Designing a minibinder against a Nocardioides peptidase C39-like protein

The surface this binder covered was a largely hydrophobic patch, formed by an N-terminal helix and neighbouring loops and edged with arginines. It belonged to a peptidase C39-like domain-containing protein from Nocardioides.

Target sequence: MRLIEDLTARLRDALAGRSSSAPGAADPAPAPLVDSRPPLRAGWVQPDRTTCGSACLVAARALGDPSYAAWLETGEVGGRARDPRTPGRRFADEVLATHLRTNRWTDAAGRLRWPWPRGLGTTPWALVQELSATGGTTPPGTGHRVRTISPRRRGEAYDAVARAVANGHAVPLYVGNRLLPRHVVLVVDVAAGVDEPWLAAYDPSSGRLVRLPREDFVRGDLRVAGWSEPWFAVLPTAGRAAAAD

Starting binder, 93 residues: MKRKISKEEFLKFFDELIELGNKELSKEKSPEELKKENKYSEEEVREMIRGAFKALGLEISEEEIDRLIKKVPDPDSLAELIIMYAMAWKGRQ

Here is the predicted structure of the unmutated complex.
Amino acid sequence: MRLIEDLTARLRDALAGRSSSAPGAADPAPAPLVDSRPPLRAGWVQPDRTTCGSACLVAARALGDPSYAAWLETGEVGGRARDPRTPGRRFADEVLATHLRTNRWTDAAGRLRWPWPRGLGTTPWALVQELSATGGTTPPGTGHRVRTISPRRRGEAYDAVARAVANGHAVPLYVGNRLLPRHVVLVVDVAAGVDEPWLAAYDPSSGRLVRLPREDFVRGDLRVAGWSEPWFAVLPTAGRAAAAD
Amino acid sequence: MKRKISKEEFLKFFDELIELGNKELSKEKSPEELKKENKYSEEEVREMIRGAFKALGLEISEEEIDRLIKKVPDPDSLAELIIMYAMAWKGRQ
């Protein structure tokens, strides 16, 4: 058991890249491009089990780019002929295109040399690269980093995510079981509930918003698509993304 | 590659890891939820297992791979666990 715990901690650190149980909150991020609103769109469902991270990327882009969001909903761009697909089909096709693009980013990370099984979905470093390039809810080129969520420091991780979403940034959150990260949701808001605070997250497996109470997050006892353990949060940074990283 | 682990030690570790993994999965998701659309071909599963052993400088026969696959109801999850934790183990050496 102790050896498995040590290896799981190494796995979390290696997958987060340079982050190794780093202390404190992330650097202040730049102001968002637009006021964030939680997406409340039925039909924004990931095309398959491997695309949850890519669905979060498309959702984040829609939150930060009203023209893109409008096109997803209507199929119209600048008065041209309407895209004939349904909104759900446009979303699914965008997710698949994004997924293809992020697979190319996986090899560009270089430093980790980690064989990532496709069943685990989008790698954290490919997601960082795509978010930094497109910006999501930040200006394009804004740097991002992966924050490892240690079981002993889940409260600090929650607070960092809460601060980012309170500032209008959407934050991808990897969740899973004790042994592997298995799913990605997009945290889009923070609310003071009647009894306790909670995060609102878009869950691409259902296309719905779910609540992540602070207490459940801290205990590693979430109920998100059947997953309990928070693994990583992808947070914007004050700096620009490194070129050709 | 530095050799710090024997094949016997690694296989014993994986028996423990598989047992823990099966317990954790049974607590959190139904088998139907776990198996939807997360399928590898049989050859992909084998390649992942071979890759994990190769990363540690270990050899494994196809017969031994067959025995590992037969230990679990979900070979896809087995392959994912083996390759990810072999890489974590490699970083320890």

Every structure and outcome here came from computation, and none was checked by experiment. The binder's first and fifth helices lay against the patch, while a loop reached target Arg118. Throughout, substituted residues belong to the binder, and the partners they touch belong to the target. Each candidate was built on the best design so far, the baseline.

We began with Glu28Lys/Tyr85Phe. Glu28 grazed target Asn177, Gly226 and Trp227. Tyr85 lay against Leu7, Thr8, Leu11 and Leu179, hydrogen bonding to Thr8 and the Leu179 backbone. With these substitutions, binding was expected to be far poorer. No reliable pose emerged, perhaps because phenylalanine lacks tyrosine's hydroxyl, although the charge reversal could also have mattered.

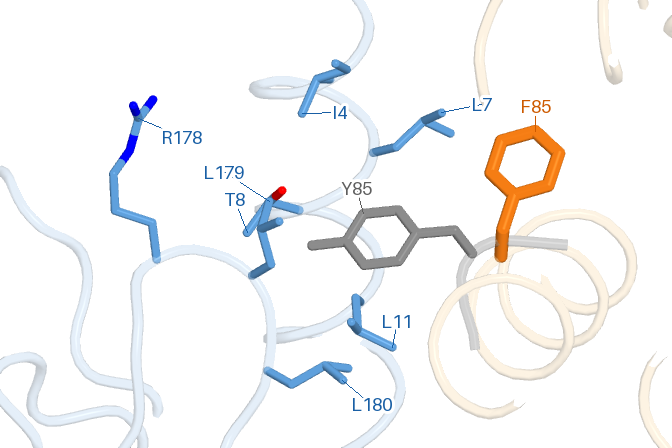
Tyr85Phe, with the old side chain gray, the new one orange, and target residues including Thr8 and Leu179 blue. In every panel, a dashed line is a polar contact in that particular model; the text goes by what most predictions agree on, which may be fewer bonds.

Glu80Val/Tyr85Phe altered that tyrosine along with Glu80, which touched target Pro117 and Leu120 and formed a salt bridge with Arg182. In our screen, the pair was predicted to weaken binding greatly. The binder's placement became uncertain, plausibly because two polar anchors were gone.

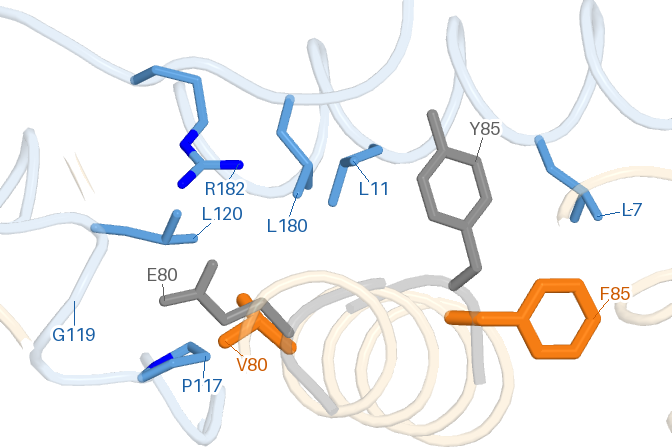
Glu80Val/Tyr85Phe with target Leu11, Pro117 and Arg182.

Next came Glu37Gln/Glu44Tyr/Ala88Tyr. Glu37 touched target Arg49, Glu44 paired with Arg118, and Ala88 rested on Leu7. The computed affinity trailed the baseline's by a wide margin, with no dependable pose. A lost salt bridge or crowding at position 88 might have been responsible.

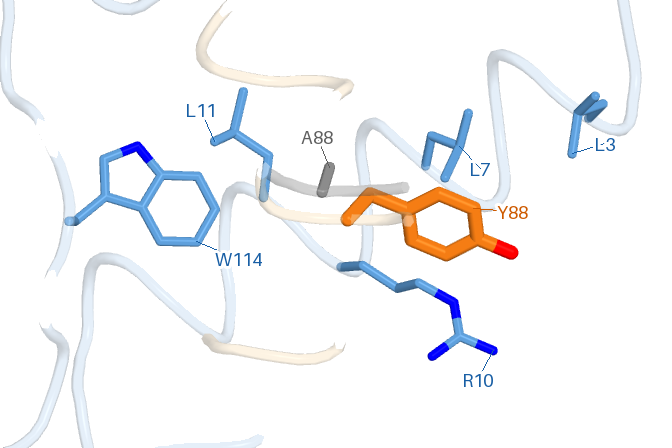
Ala88Tyr with target Leu7, Leu11 and Trp114.

We then examined Glu80Tyr/Met84Phe. Glu80 paired with target Arg182, while Met84 nestled among Leu11, Leu15, Trp114, Trp116, Pro117, Leu120 and Leu180. Modelled binding was sharply diminished, and the complex was poorly defined. A rigid ring may have fitted worse than flexible methionine, but the acid had been removed too.

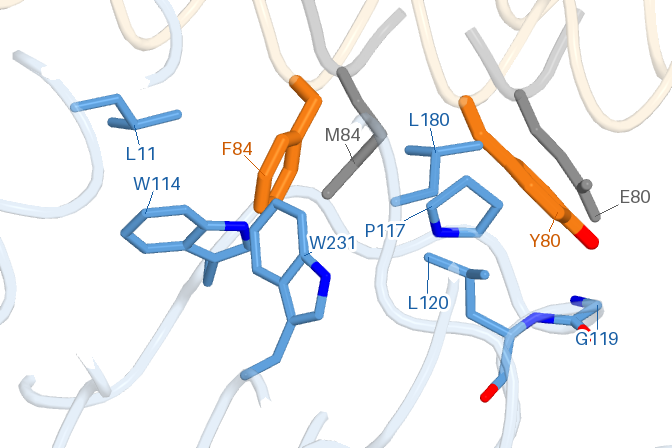
Glu80Tyr/Met84Phe with target Trp114, Pro117 and Leu180.

In Glu24Leu/Lys39Leu/Arg92Leu, the old glutamate paired with target Arg178, the lysine's backbone bonded to Arg118, and the arginine lay along Leu3, Leu7 and Arg10. The change seemed to help predicted binding, and this became the baseline. Leu24 met Asn177 and Leu179, Leu39 kept the backbone bond while touching Thr50 and Arg118, and Leu92 reached Trp114. Added nonpolar contact probably contributed, though no substitution was tested alone.

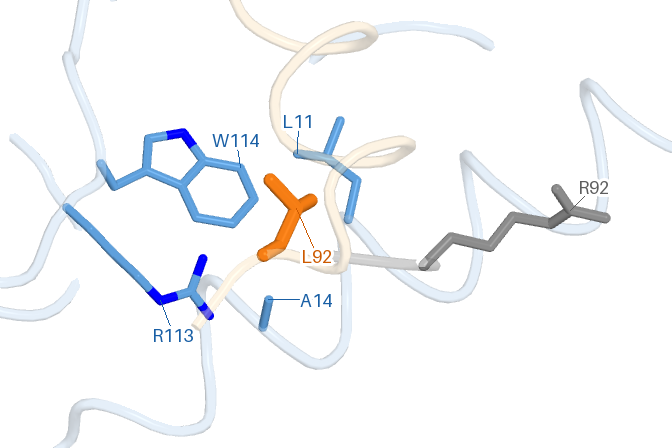
Arg92Leu with target Leu11, Ala14 and Trp114.

Tyr40Phe/Met84Phe changed the pocket methionine and Tyr40, which leaned on target Arg118 and hydrogen bonded to the Gly119 backbone. With both made, binding was expected to be much poorer. No trustworthy pose remained, and either the missing hydroxyl or the ring at position 84 could have been the cause.

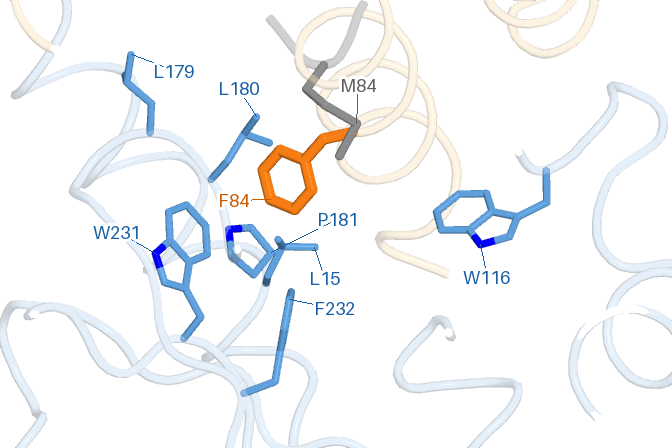
Met84Phe with target Leu15, Trp116 and Leu180.

Ser77Leu/Gly91Leu replaced a serine that brushed target Arg182 and a glycine with no steady partner. It was predicted to strengthen binding and was carried forward. Leu77 still only brushed Arg182, whereas Leu91 settled against Trp114. That contact may have helped, as may leucine's greater preference for a helix.

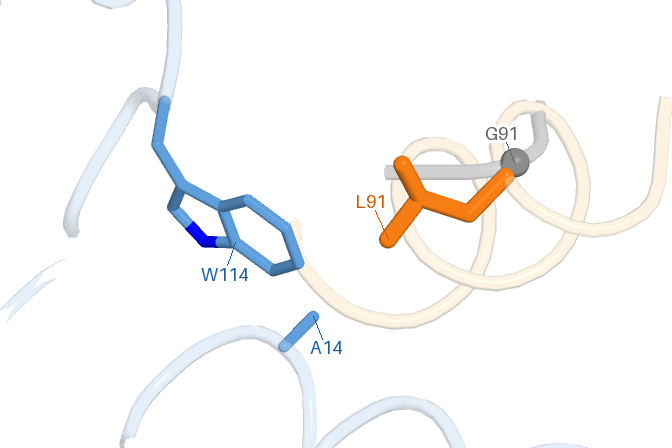
Gly91Leu with target Ala14 and Trp114.

Leu24Glu/Glu80Ser/Tyr85Ser followed. Leu24 touched target Asn177 and Leu179, Glu80 paired with Arg182, and Tyr85 bonded to Thr8 and Leu179. The predicted affinity fell far below the baseline's. The binder found no clear position, and the serines were probably too short to replace the lost interactions.

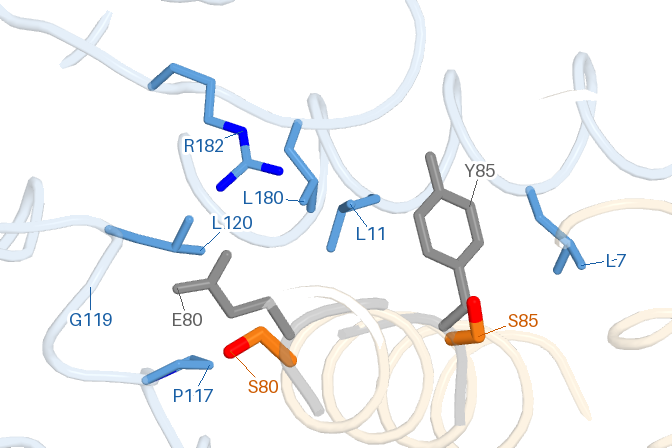
Glu80Ser/Tyr85Ser with target Leu11, Pro117 and Arg182.

We turned to Glu28Leu/Tyr85Ile. Glu28 by now hydrogen bonded to target Asn177 and touched Trp227, while Tyr85 still bridged Thr8 and Leu179. Computed binding was greatly diminished, leaving the pose unresolved. Neither new side chain could hydrogen bond, which offered a likely explanation.

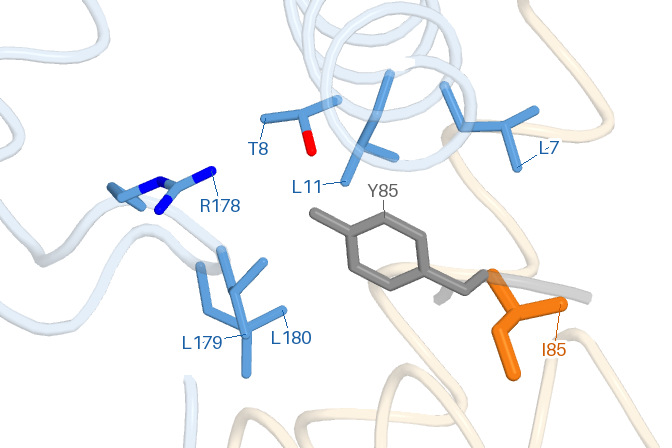
Tyr85Ile with target Thr8, Leu11 and Leu179.

Before Leu17Lys/Glu37Lys/Tyr40Leu, Leu17 touched target Ile4 and Leu179, Glu37 skimmed Arg49, and Tyr40 held Arg118 and Gly119. The change seemed to hurt predicted binding badly. Lys17 gained hydrogen bonds to Thr8 and the Ile4 backbone, but Lys37 had no steady partner and Leu40 lost the Gly119 bond. Binder Met84 also parted from Trp114, Trp116 and Pro117, suggesting a loosened grip on that target loop.

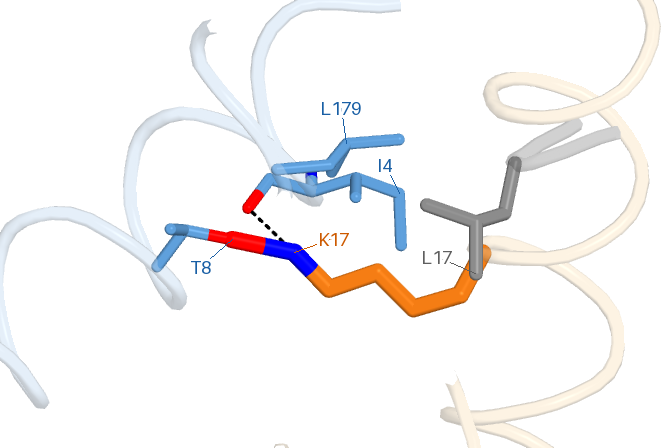
Leu17Lys with target Ile4, Thr8 and Leu179.

Leu20Lys/Trp89Phe replaced a leucine resting on target Leu179 and a tryptophan covering Leu3 and Leu7. With this pair, binding was expected to be poorer. Lys20 touched Ile4 and Leu179 but brought its positive charge near Arg178, a possible source of repulsion. Phe89 kept only Leu7, and binder Leu17 lost Ile4.

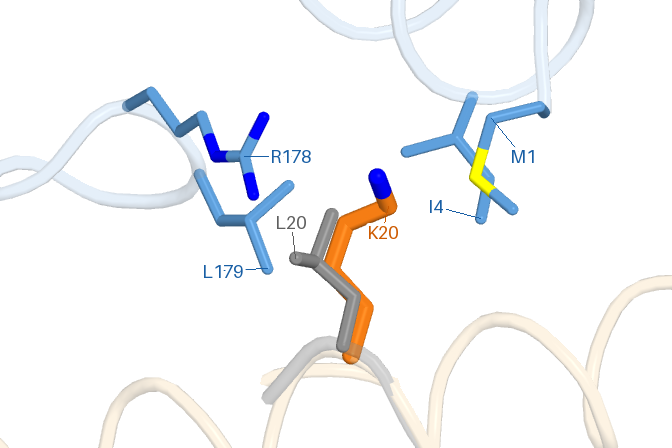
Leu20Lys with target Ile4, Arg178 and Leu179.

Glu37Asp/Tyr85Met changed the glutamate skimming target Arg49 and the tyrosine bridging Thr8 and Leu179. Our screen predicted much weaker binding. Asp37 gained a backbone hydrogen bond to Arg49, but Met85 merely grazed Leu7, and binder Met84 and Met87 lost Trp114 and Pro115, respectively. Hydrophobicity alone apparently could not replace the tyrosine.

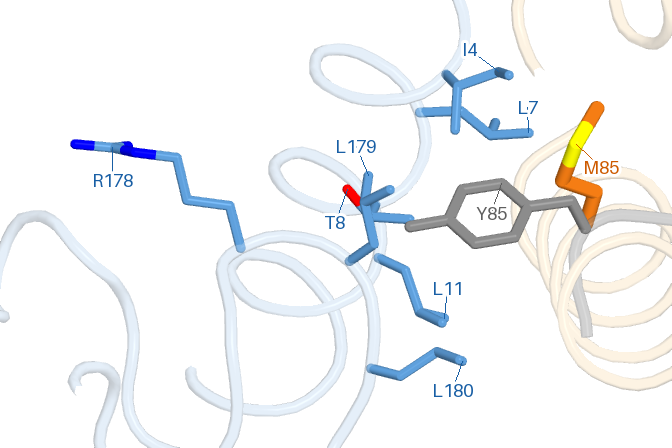
Tyr85Met with target Leu7, Thr8 and Leu179.

Then came Leu24Glu/Glu80Gly/Trp89Tyr. Leu24 touched target Asn177 and Leu179, Glu80 met Pro117 and Arg182, and Trp89 covered Leu3 and Leu7. The modelled affinity lagged far behind the baseline's, without a credible pose. Glycine removed the acid and may have destabilized the helix, though its share of the loss was unknown.

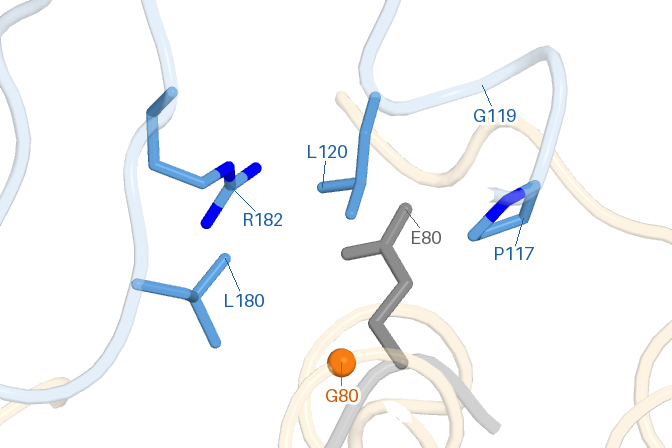
Glu80Gly with target Pro117, Leu120 and Arg182.

We next examined Leu39Asn/Tyr85Ser. Leu39 lay against target Arg118 and bonded to it through the backbone, while Tyr85 sat between the target's helix and Leu179. Predicted binding was severely reduced, and the arrangement was uncertain. Serine probably left the ring's space unfilled.

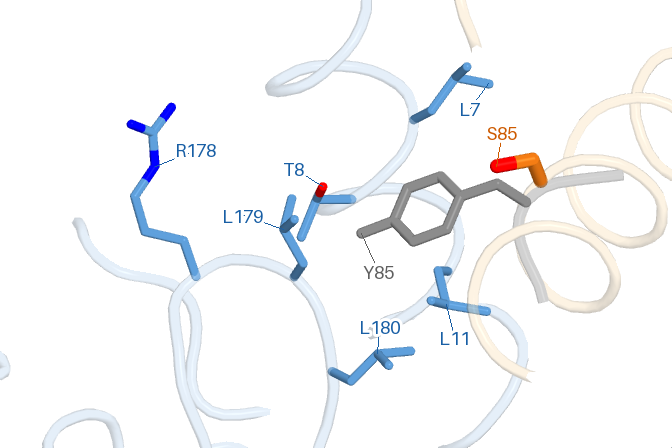
Tyr85Ser with target Thr8, Leu11 and Leu179.

Leu17Val/Trp89Phe trimmed the leucine touching target Ile4 and Leu179 and the tryptophan touching Leu3 and Leu7. This seemed to help computed binding, and the candidate became the baseline. Val17 kept both partners, Phe89 kept only Leu7, and binder Tyr85 lost Leu7, so the contacts did not explain the gain. Trp89Phe had also accompanied Leu20Lys, making that lysine the likelier cause of the earlier loss.

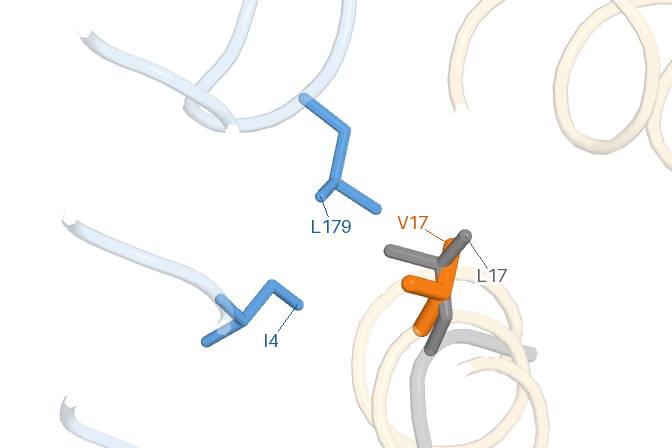
Leu17Val with target Ile4 and Leu179.

Glu28Asp/Tyr40Arg/Ala88Glu altered the glutamate bonded to target Asn177, the tyrosine holding Arg118 and Gly119, and the alanine on Leu7. With all three made, binding was expected to be far poorer. No convincing pose appeared. Possible reasons included repulsion between binder Arg40 and target Arg118, and an acid placed against hydrophobic Leu7.

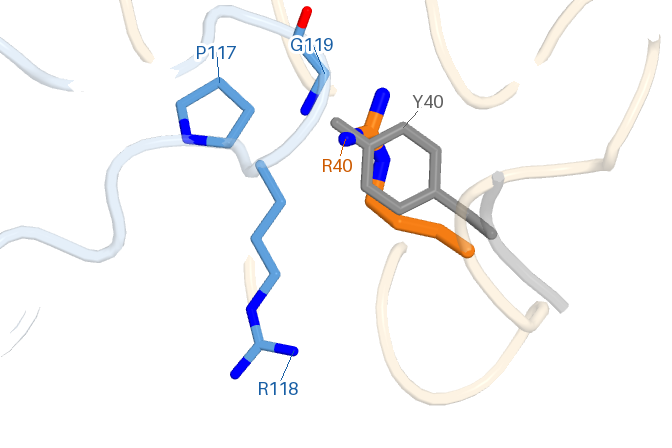
Tyr40Arg with target Pro117, Arg118 and Gly119.

Leu77Ala/Met87Arg replaced a leucine brushing target Leu180 and Arg182 and a methionine lying on Trp114 and Pro115. It was predicted to weaken binding. Ala77 still brushed Arg182, while Arg87 kept Trp114 but lost Pro115, perhaps because a charged side chain suited that nonpolar surface less well.

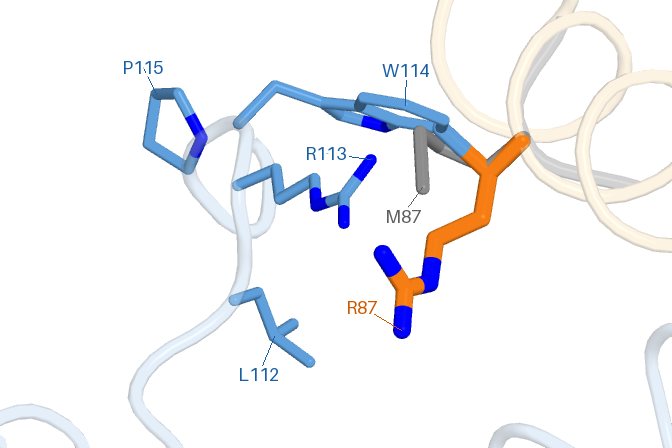
Met87Arg with target Arg113, Trp114 and Pro115.

In Asn38Trp/Ala88Ser/Leu91Ala, the old asparagine had no steady partner, the alanine touched target Leu7, and the leucine touched Trp114. The predicted affinity trailed the baseline's. Trp38 found no lasting contact, and Ser88 and Ala91 only skimmed the target, so thinner hydrophobic packing was a plausible cause.

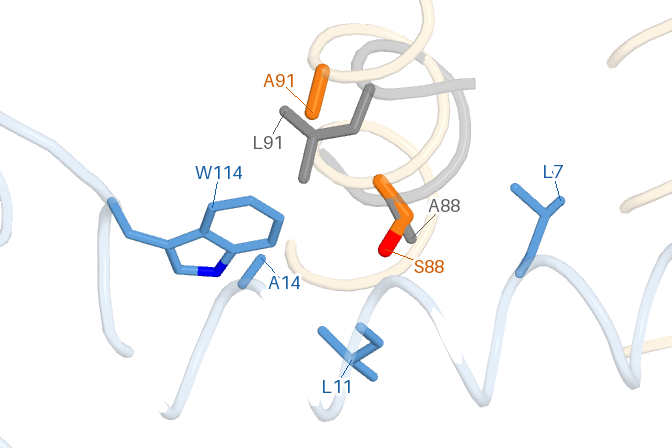
Ala88Ser/Leu91Ala with target Leu7, Leu11 and Trp114.

The best design therefore carried Leu17Val/Glu24Leu/Lys39Leu/Ser77Leu/Trp89Phe/Gly91Leu/Arg92Leu. It was predicted to bind far better than the starting design, with a confidently modelled interface.

Final sequence: MKRKISKEEFLKFFDEVIELGNKLLSKEKSPEELKKENLYSEEEVREMIRGAFKALGLEISEEEIDRLIKKVPDPDLLAELIIMYAMAFKLLQ

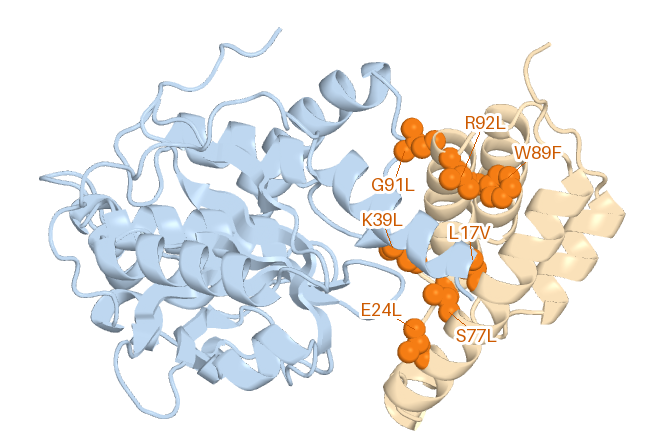
The final complex, with the target pale blue, the binder pale orange, and side chains that differ from the start as orange spheres.

What did this target want? The predictions favored a hydrophobic face on the binder's fifth helix: flexible Met84 in the pocket, Leu81 and Ile83 beside it, small Ala88 against target Leu7, and Met87 and Leu91 on Trp114. They also favored nonpolar side chains at binder positions 13, 17, 20 and 24, together covering target Ile4 and Leu179.

The favored designs kept their polar anchors as well. Binder Tyr85 bonded to target Thr8 and the Leu179 backbone, Tyr40 to the Gly119 backbone, and Glu28 to Asn177, while binder Glu44 and Glu80 paired with target Arg118 and Arg182. Every candidate that replaced Glu28, Tyr40, Glu44, Glu80, Met84 or Tyr85 fared far worse, although always alongside other substitutions. With that caveat, the predictions favored extending nonpolar contact at the rim while preserving those residues, and avoiding positive charges near the target's arginines or bulky or polar side chains at position 88.